# Designing a minibinder against a Bacillaceae bactofilin

The target was a bactofilin from Bacillaceae, possibly a single domain of it. Bactofilins are bacterial cytoskeletal proteins that assemble into filaments.

Target sequence: MNLRGNASAYDFHLRGAAHVDGDVTGGTIHGYGEMKVFRDCEADVFSVKGAVEVGGTLNAEQVELYLHFADSRIAEIGGKTIQVKRSKALSILHFLKRFAPDSAKLKVETIEGNGIYLEHTDAKIVRGDRIIIGPGCNIDLVEYHTSFHQDEKATVKAKRRS

Starting binder, 85 residues: DKLLDKNFDILIDFGEKRGNKSMANYFKKVRKEIASNPKEREVAAPVLAAIVVLLLDEDDDEISEEDYEKIEKKVEKKVEKIEKQ

Co-folded model of the target and the binder:
Amino acid sequence: MNLRGNASAYDFHLRGAAHVDGDVTGGTIHGYGEMKVFRDCEADVFSVKGAVEVGGTLNAEQVELYLHFADSRIAEIGGKTIQVKRSKALSILHFLKRFAPDSAKLKVETIEGNGIYLEHTDAKIVRGDRIIIGPGCNIDLVEYHTSFHQDEKATVKAKRRS
Amino acid sequence: DKLLDKNFDILIDFGEKRGNKSMANYFKKVRKEIASNPKEREVAAPVLAAIVVLLLDEDDDEISEEDYEKIEKKVEKKVEKIEKQ
């Protein structure tokens, strides 16, 4: 699906590749595949398995991103609950050695939310109330209010309690 | 060998039917690149079998960490045995 301009619907159910050259607004966005939004994406629920590019801000009450087979790049993520997880199938593929996927990472400038769980994410700033940084992450700065936990296989350069 | 090719077909079809082009293309590429390497095909067999199990069980829900660890350990043992041959 290729759209020049904005897309708006109560329910988006994506299977395959979708390119929107403007904004996306929806109630529920469920996807399995590749989604590219040139500007902003706003929803109540954003749940995508695959690879996502958002040029501006992805903003939803609930953000779930399951990383599959390609990198995702989102400038900013905002939400109440944010979960970024790497597919367990992808982890098993590492036994293929030279064919193991090089990356299925999320690259983002800023993530802001209440509850945040990240895996395999490179970010400059992660800001929220309760933050868990899982394996494979490289975060420059974490700012948290209530709690912060970091996996042994994650890198966080700086943290601040606010 | 015959089971490995069947599992490639299953995973490619799963990706295409779900609209996950990146997944389908990845498995097409792997199939092509290991086609002439018997050792790599032998290692790929248990790996792809495990992925088929994981995908059939977690289409909408995630598998438990305990069940995943059991699958991962089985794959690891099989791969180690093959690599020692």

The site combined a greasy helix and loop on the target (I92, L93, F95, L96, F99), nearby aromatics (Y32, F69) and a basic rim (R15, K88, K97, R98). The binder met it with four helices and their connecting loops.

Every structure and binding outcome here came from computation rather than experiment. Each mutant was compared with the parent sequence, meaning the best design up to that point, and mutated positions always belong to the binder.

## 1. Positions 27 and 54

With F to V at position 27 and L to D at position 54, predicted binding came out far weaker than for the parent sequence. F27 had rested on target F69 and L93, while L54 grazed target K88, A89 and I92. The mutant had no reliable placement. Shrinking the ring or putting a carboxylate near greasy residues could each have been responsible.

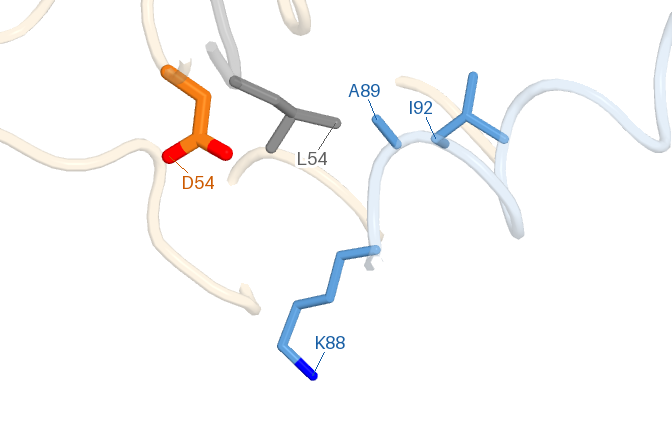
L to D at position 54, laid onto the parent pose near target K88, A89 and I92, with the old side chain gray, the new one orange and target residues blue. In every panel, a dashed line is a polar contact in that particular model; the text goes by what most predictions agree on, which may be fewer bonds.

## 2. Positions 17, 18 and 33

The mutant with K to I at position 17, R to M at position 18 and E to N at position 33 was predicted to associate much less readily. M18 lay against target R15 and G16, removing a like-charge pairing with R15, and N33 traded side-chain packing on target F99 for a backbone hydrogen bond. However, I17 made no lasting contact, binder Y26 lost its own bond to F99, and binder V47 left target I92. Those losses may have outweighed the charge relief.

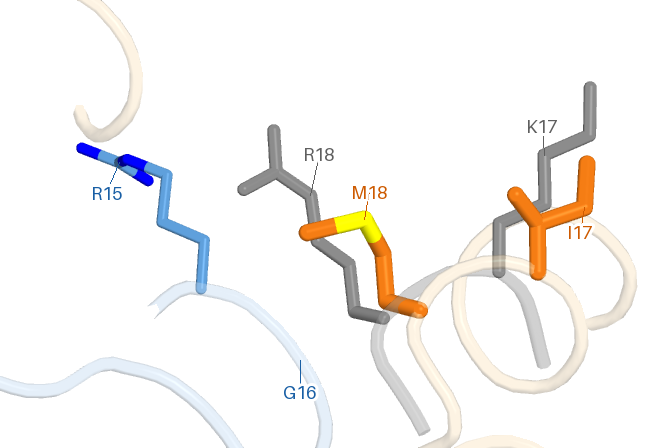
R to M at position 18 and K to I at position 17 near target R15 and G16, with the parent laid onto the new pose.

## 3. Positions 50 and 58

Computed against the parent sequence, A to K at position 50 with E to H at position 58 was strongly negative for binding. A50 had only brushed target I92, and E58 target K49, yet the model could no longer place the binder with confidence. A long, charged lysine may have fitted poorly beside I92.

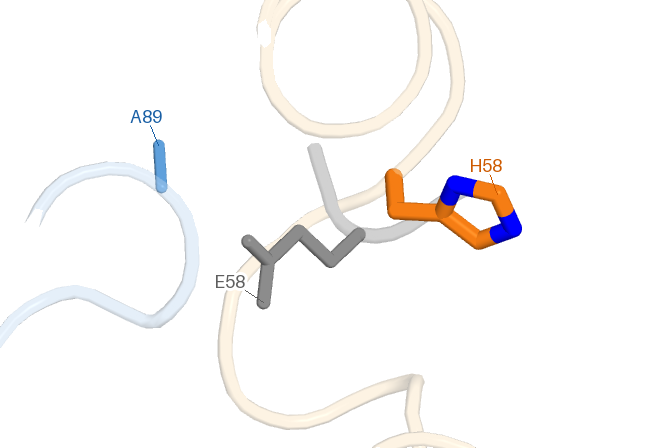
E to H at position 58, shown with target A89.

## 4. Positions 17, 34 and 72

K to R at position 17, I to S at position 34 and E to D at position 72 were together predicted to be unfavorable. The pose shifted. D72 hydrogen-bonded to the backbone of target S91 and I92 but gave up the contact E72 had with target F95. S34 still touched target F99, and R17 found no stable partner. Binder F14 and R18 both left target Y32, so the new hydrogen bonds apparently did not pay for the lost packing.

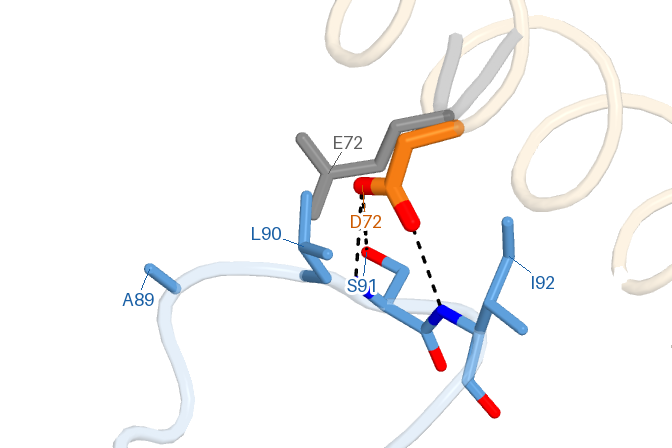
E to D at position 72 beside target A89, L90, S91 and I92, with the parent laid onto the new pose.

## 5. Positions 27, 47 and 62

Given F to S at position 27, V to A at position 47 and E to G at position 62, the binder was expected to bind far worse. No trustworthy pose emerged. F27 had covered target F69 and L93, V47 target I92, L93 and L96, and E62 target Y66. All three side chains shrank, probably leaving too little surface to hold the target.

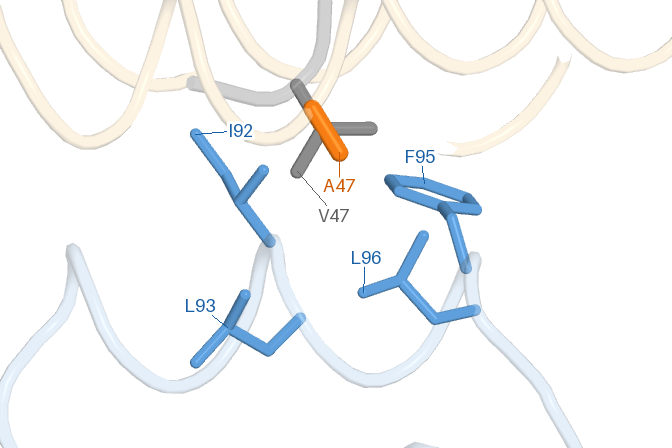
V to A at position 47 among target I92, L93, F95 and L96.

## 6. Positions 23 and 63

With M to Y at position 23 and I to W at position 63, modelled binding came out much weaker. M23 had leaned on target F69 and I63 on target K88, and the mutant found no convincing pose. Bulky, rigid rings may not have fitted where slimmer side chains had.

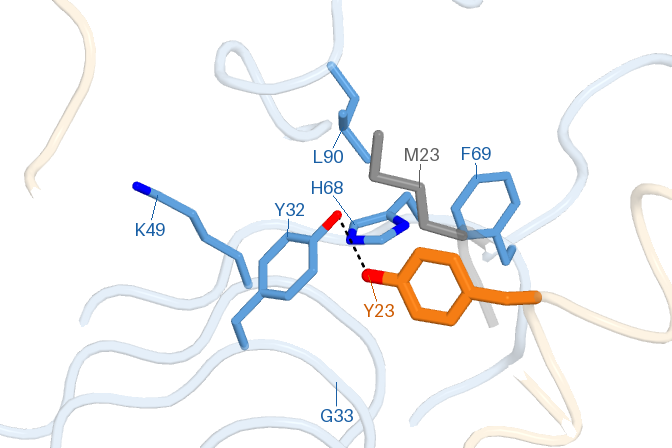
M to Y at position 23 with target Y32, G33, K49, H68, F69 and L90.

## 7. Positions 27, 33 and 40

The mutant with F to D at position 27, E to F at position 33 and E to Y at position 40 was predicted to associate far less readily, and its placement was uncertain. Both glutamates had touched target F99, and E40 had formed a salt bridge with target R98. Aromatics might seem suited to F99, but that bridge was forfeited and a charge replaced the ring against target F69 and L93.

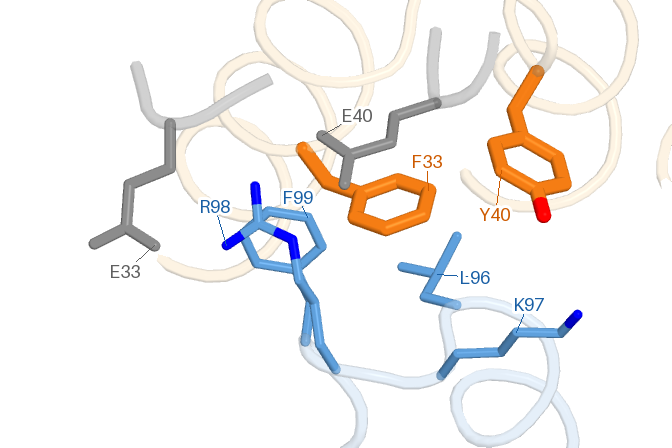
E to Y at position 40 and E to F at position 33, laid onto the parent pose near target L96, K97, R98 and F99.

## 8. Positions 17, 40 and 55

In the computed comparison, K to Q at position 17, E to F at position 40 and L to R at position 55 were sharply negative for binding. No dependable pose remained. K17 had only skimmed target R15, and L55 target A89. Removing the acid paired with target R98 while adding an arginine plausibly suited this basic site poorly.

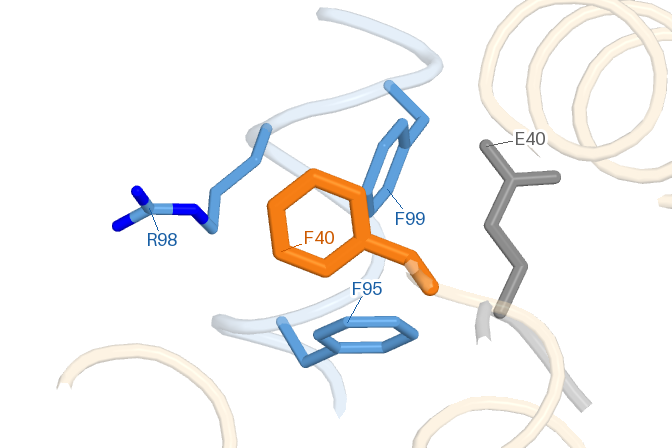
E to F at position 40 near target F95, R98 and F99.

## 9. Positions 25 and 59

N to R at position 25 with D to S at position 59 was predicted to be favorable, and this mutant became the parent sequence. Neither position held a steady target contact before or after, so direct contacts did not explain the gain. Elsewhere, binder E33 gained a salt bridge with target R98, binder L55 reached target Y32, and binder V47 moved from target I92 and L93 to F95. Binder I63 left target K88.

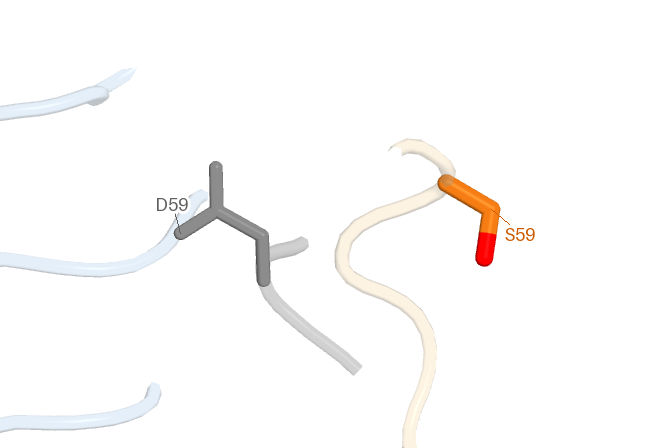
D to S at position 59, with the parent laid onto the new pose and no target residue close enough to draw.

## 10. Positions 50, 68 and 75

Given A to E at position 50, Y to M at position 68 and V to A at position 75, the binder was expected to bind much worse than the new parent sequence. It had no credible pose. Y68 had packed against target K88 and I92 and hydrogen-bonded to the I92 backbone, while V75 touched target F95. Thinner packing there, or a charge again replacing A50 beside I92, could have caused this.

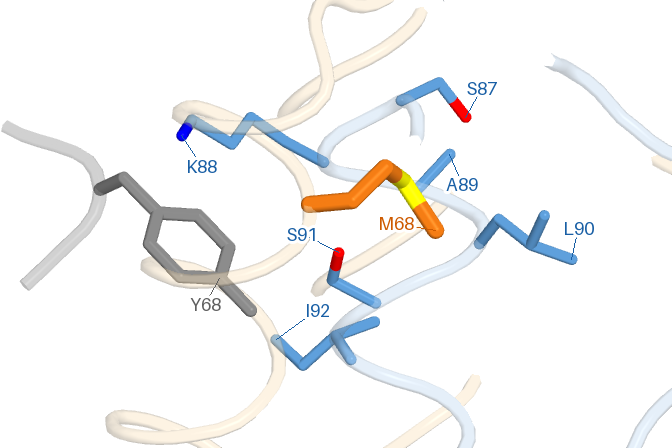
Y to M at position 68, laid onto the parent pose beside target S87 through I92.

## 11. Positions 14, 33 and 76

With F to Y at position 14, E to D at position 33 and E to I at position 76, predicted binding came out weaker. Y14 left target Y32 and only grazed target H68. D33, perhaps too short, lost both the salt bridge to target R98 and the contact with target F99. I76 kept the contact with target F95.

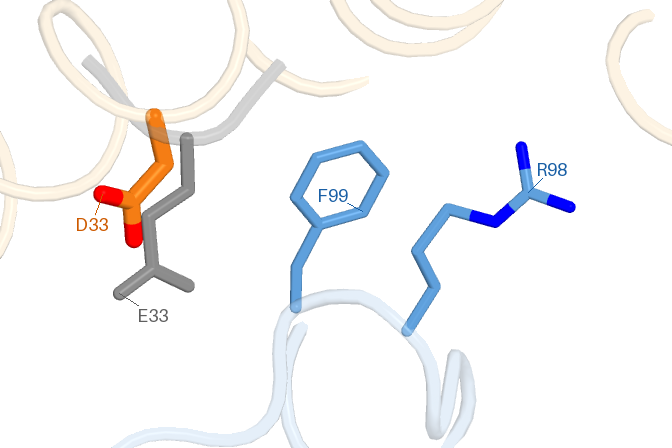
E to D at position 33 near target R98 and F99.

## 12. Positions 14, 33 and 72

The mutant with F to Y at position 14, E to Y at position 33 and E to S at position 72 was predicted to associate much less readily. Y14 again lost target Y32, hinting that the hydroxyl was unwelcome. Y33 stayed on target F99 but swapped the R98 salt bridge for a backbone hydrogen bond, and S72 barely reached target F95. Binder E58 and D60 also lost polar links to target R15, and D60 its bond to target H13.

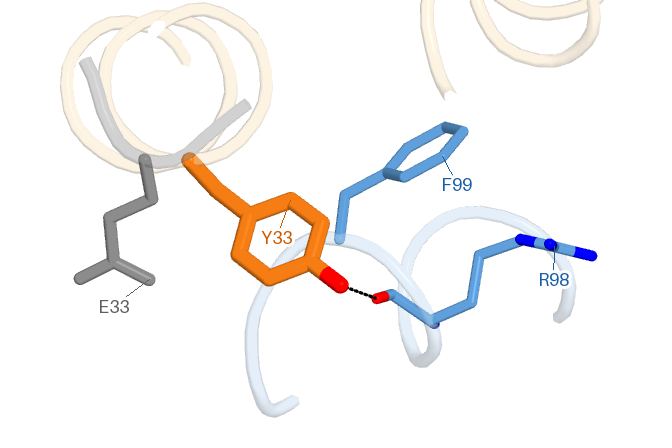
E to Y at position 33 near target R98 and F99, with the parent laid onto the new pose.

## 13. Positions 22, 23 and 40

Computed against the parent sequence, S to L at position 22, M to E at position 23 and E to M at position 40 were heavily negative for binding. The complex could not be modelled reliably. S22 had sat against target A70 and M23 against target F69, so crowding or a buried charge was plausible. M40 also could not replace the salt bridge to target R98.

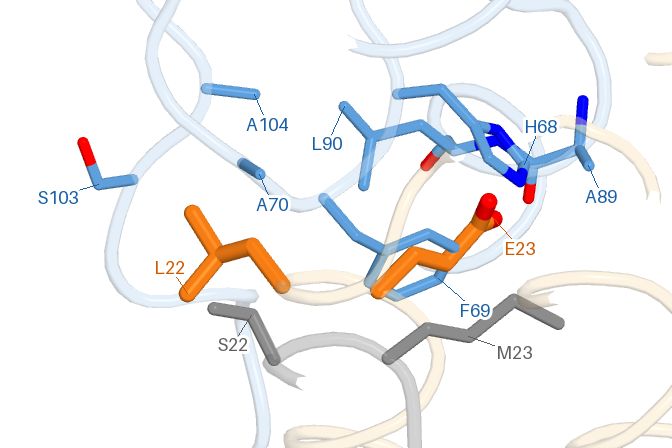
S to L at position 22 and M to E at position 23, laid onto the parent pose near target H68, F69, A70, A89 and L90.

## 14. Positions 40, 68 and 72

E to V at position 40, Y to F at position 68 and E to M at position 72 were predicted to be very unfavorable, leaving no well-defined pose. The mutations removed the acid paired with target R98 and the hydroxyl available to the target I92 backbone, and replaced the glutamate lying on target F95. Extra hydrophobicity apparently did not compensate.

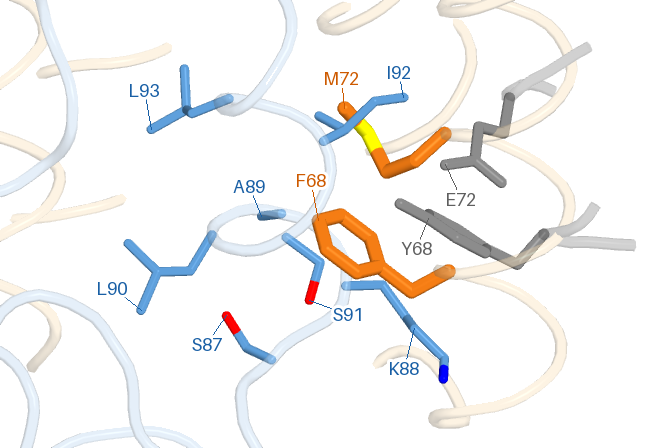
Y to F at position 68 and E to M at position 72, laid onto the parent pose along target S87 through L93.

## 15. Positions 30, 37 and 76

Given V to L at position 30, N to H at position 37 and E to K at position 76, the binder was expected to bind better, and this mutant became the parent sequence. V30 had touched only target F99, whereas the longer L30 also reached target L96. K76 stayed on target F95, and position 37 remained without a steady contact. Binder S22 and Y26 added packing on target F69 and A100 respectively, though binder E33 lost its salt bridge and binder Y68 its hydrogen bond. Fuller hydrophobic coverage was a plausible cause, but no mutation was tested alone.

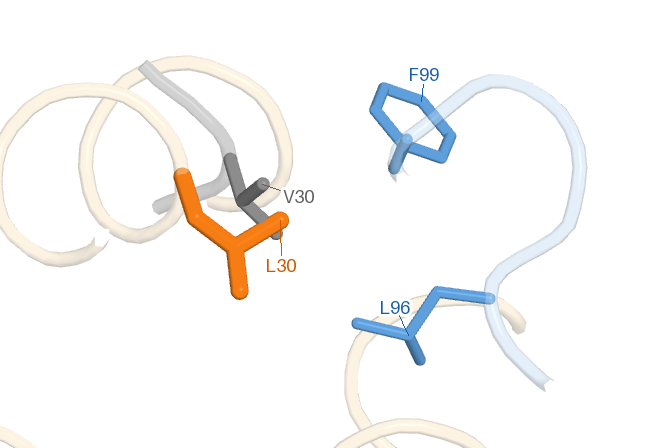
V to L at position 30 against target L96 and F99.

## 16. Positions 33, 59 and 68

With E to K at position 33, S to E at position 59 and Y to F at position 68, modelled binding came out weaker. K33 still touched target F99, F68 still lay on target K88 and I92, and E59 had no steady partner. The losses were elsewhere: binder N20 to the target H68 backbone, binder Y26 to target A100, and binder L55 to target Y32. Lysine near target R98 may have hurt, but the contacts did not single out a cause.

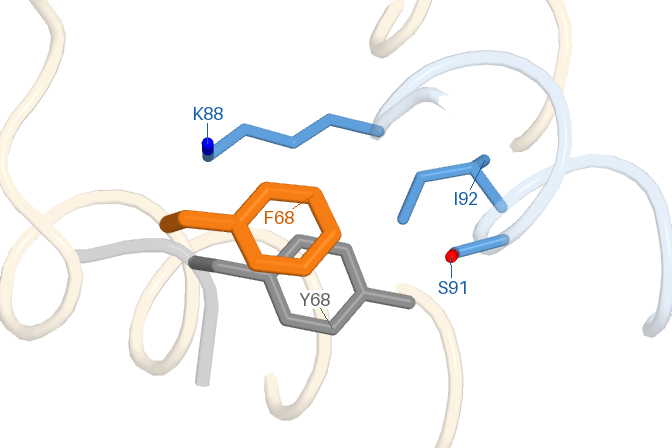
Y to F at position 68 beside target K88, S91 and I92.

## What this target wants from a binder

The best design was mutant 15, which also carried both mutations from mutant 9. It had a confidently modelled interface and was predicted to bind far better than the starting binder.

Final sequence: DKLLDKNFDILIDFGEKRGNKSMARYFKKLRKEIASHPKEREVAAPVLAAIVVLLLDESDDEISEEDYEKIEKKVKKKVEKIEKQ

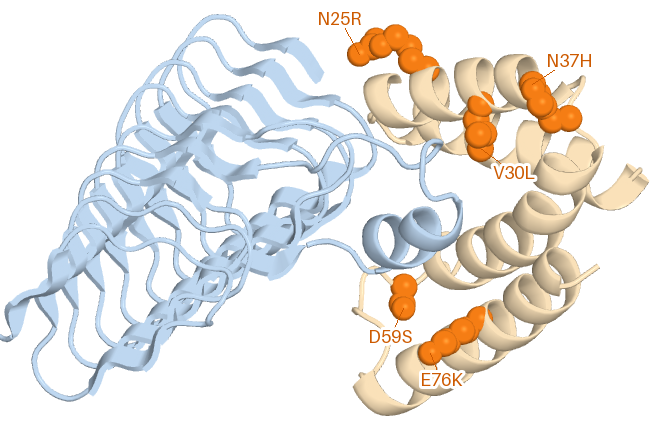
The final complex, with the target pale blue, the binder pale orange and side chains that differ from the start shown as orange spheres.

The predictions favored a broad hydrophobic face. Binder M23, Y26 and F27 covered target F69, binder L30 and I34 met target F99, and binder V47 and I51 lay on target I92 and L93. Binder Y68 packed on target K88 and I92, binder F14 and L55 on target Y32, and binder positions 72, 75, 76 and 79 lined target F95.

Around that face, the predictions favored acids: binder E62, E65 and E83 paired with target K49, K88 and K97 respectively. Glutamate was also the preferred residue at positions 33 and 40, near target R98 and F99, although neither kept a salt bridge in the final model.

They disfavored shrinking F27, adding bulk at positions 22, 23 or 63, tyrosine at position 14, and charges at positions 23, 27, 50, 54 or 55. Because every mutant combined several mutations, these preferences remained inferences about the individual positions.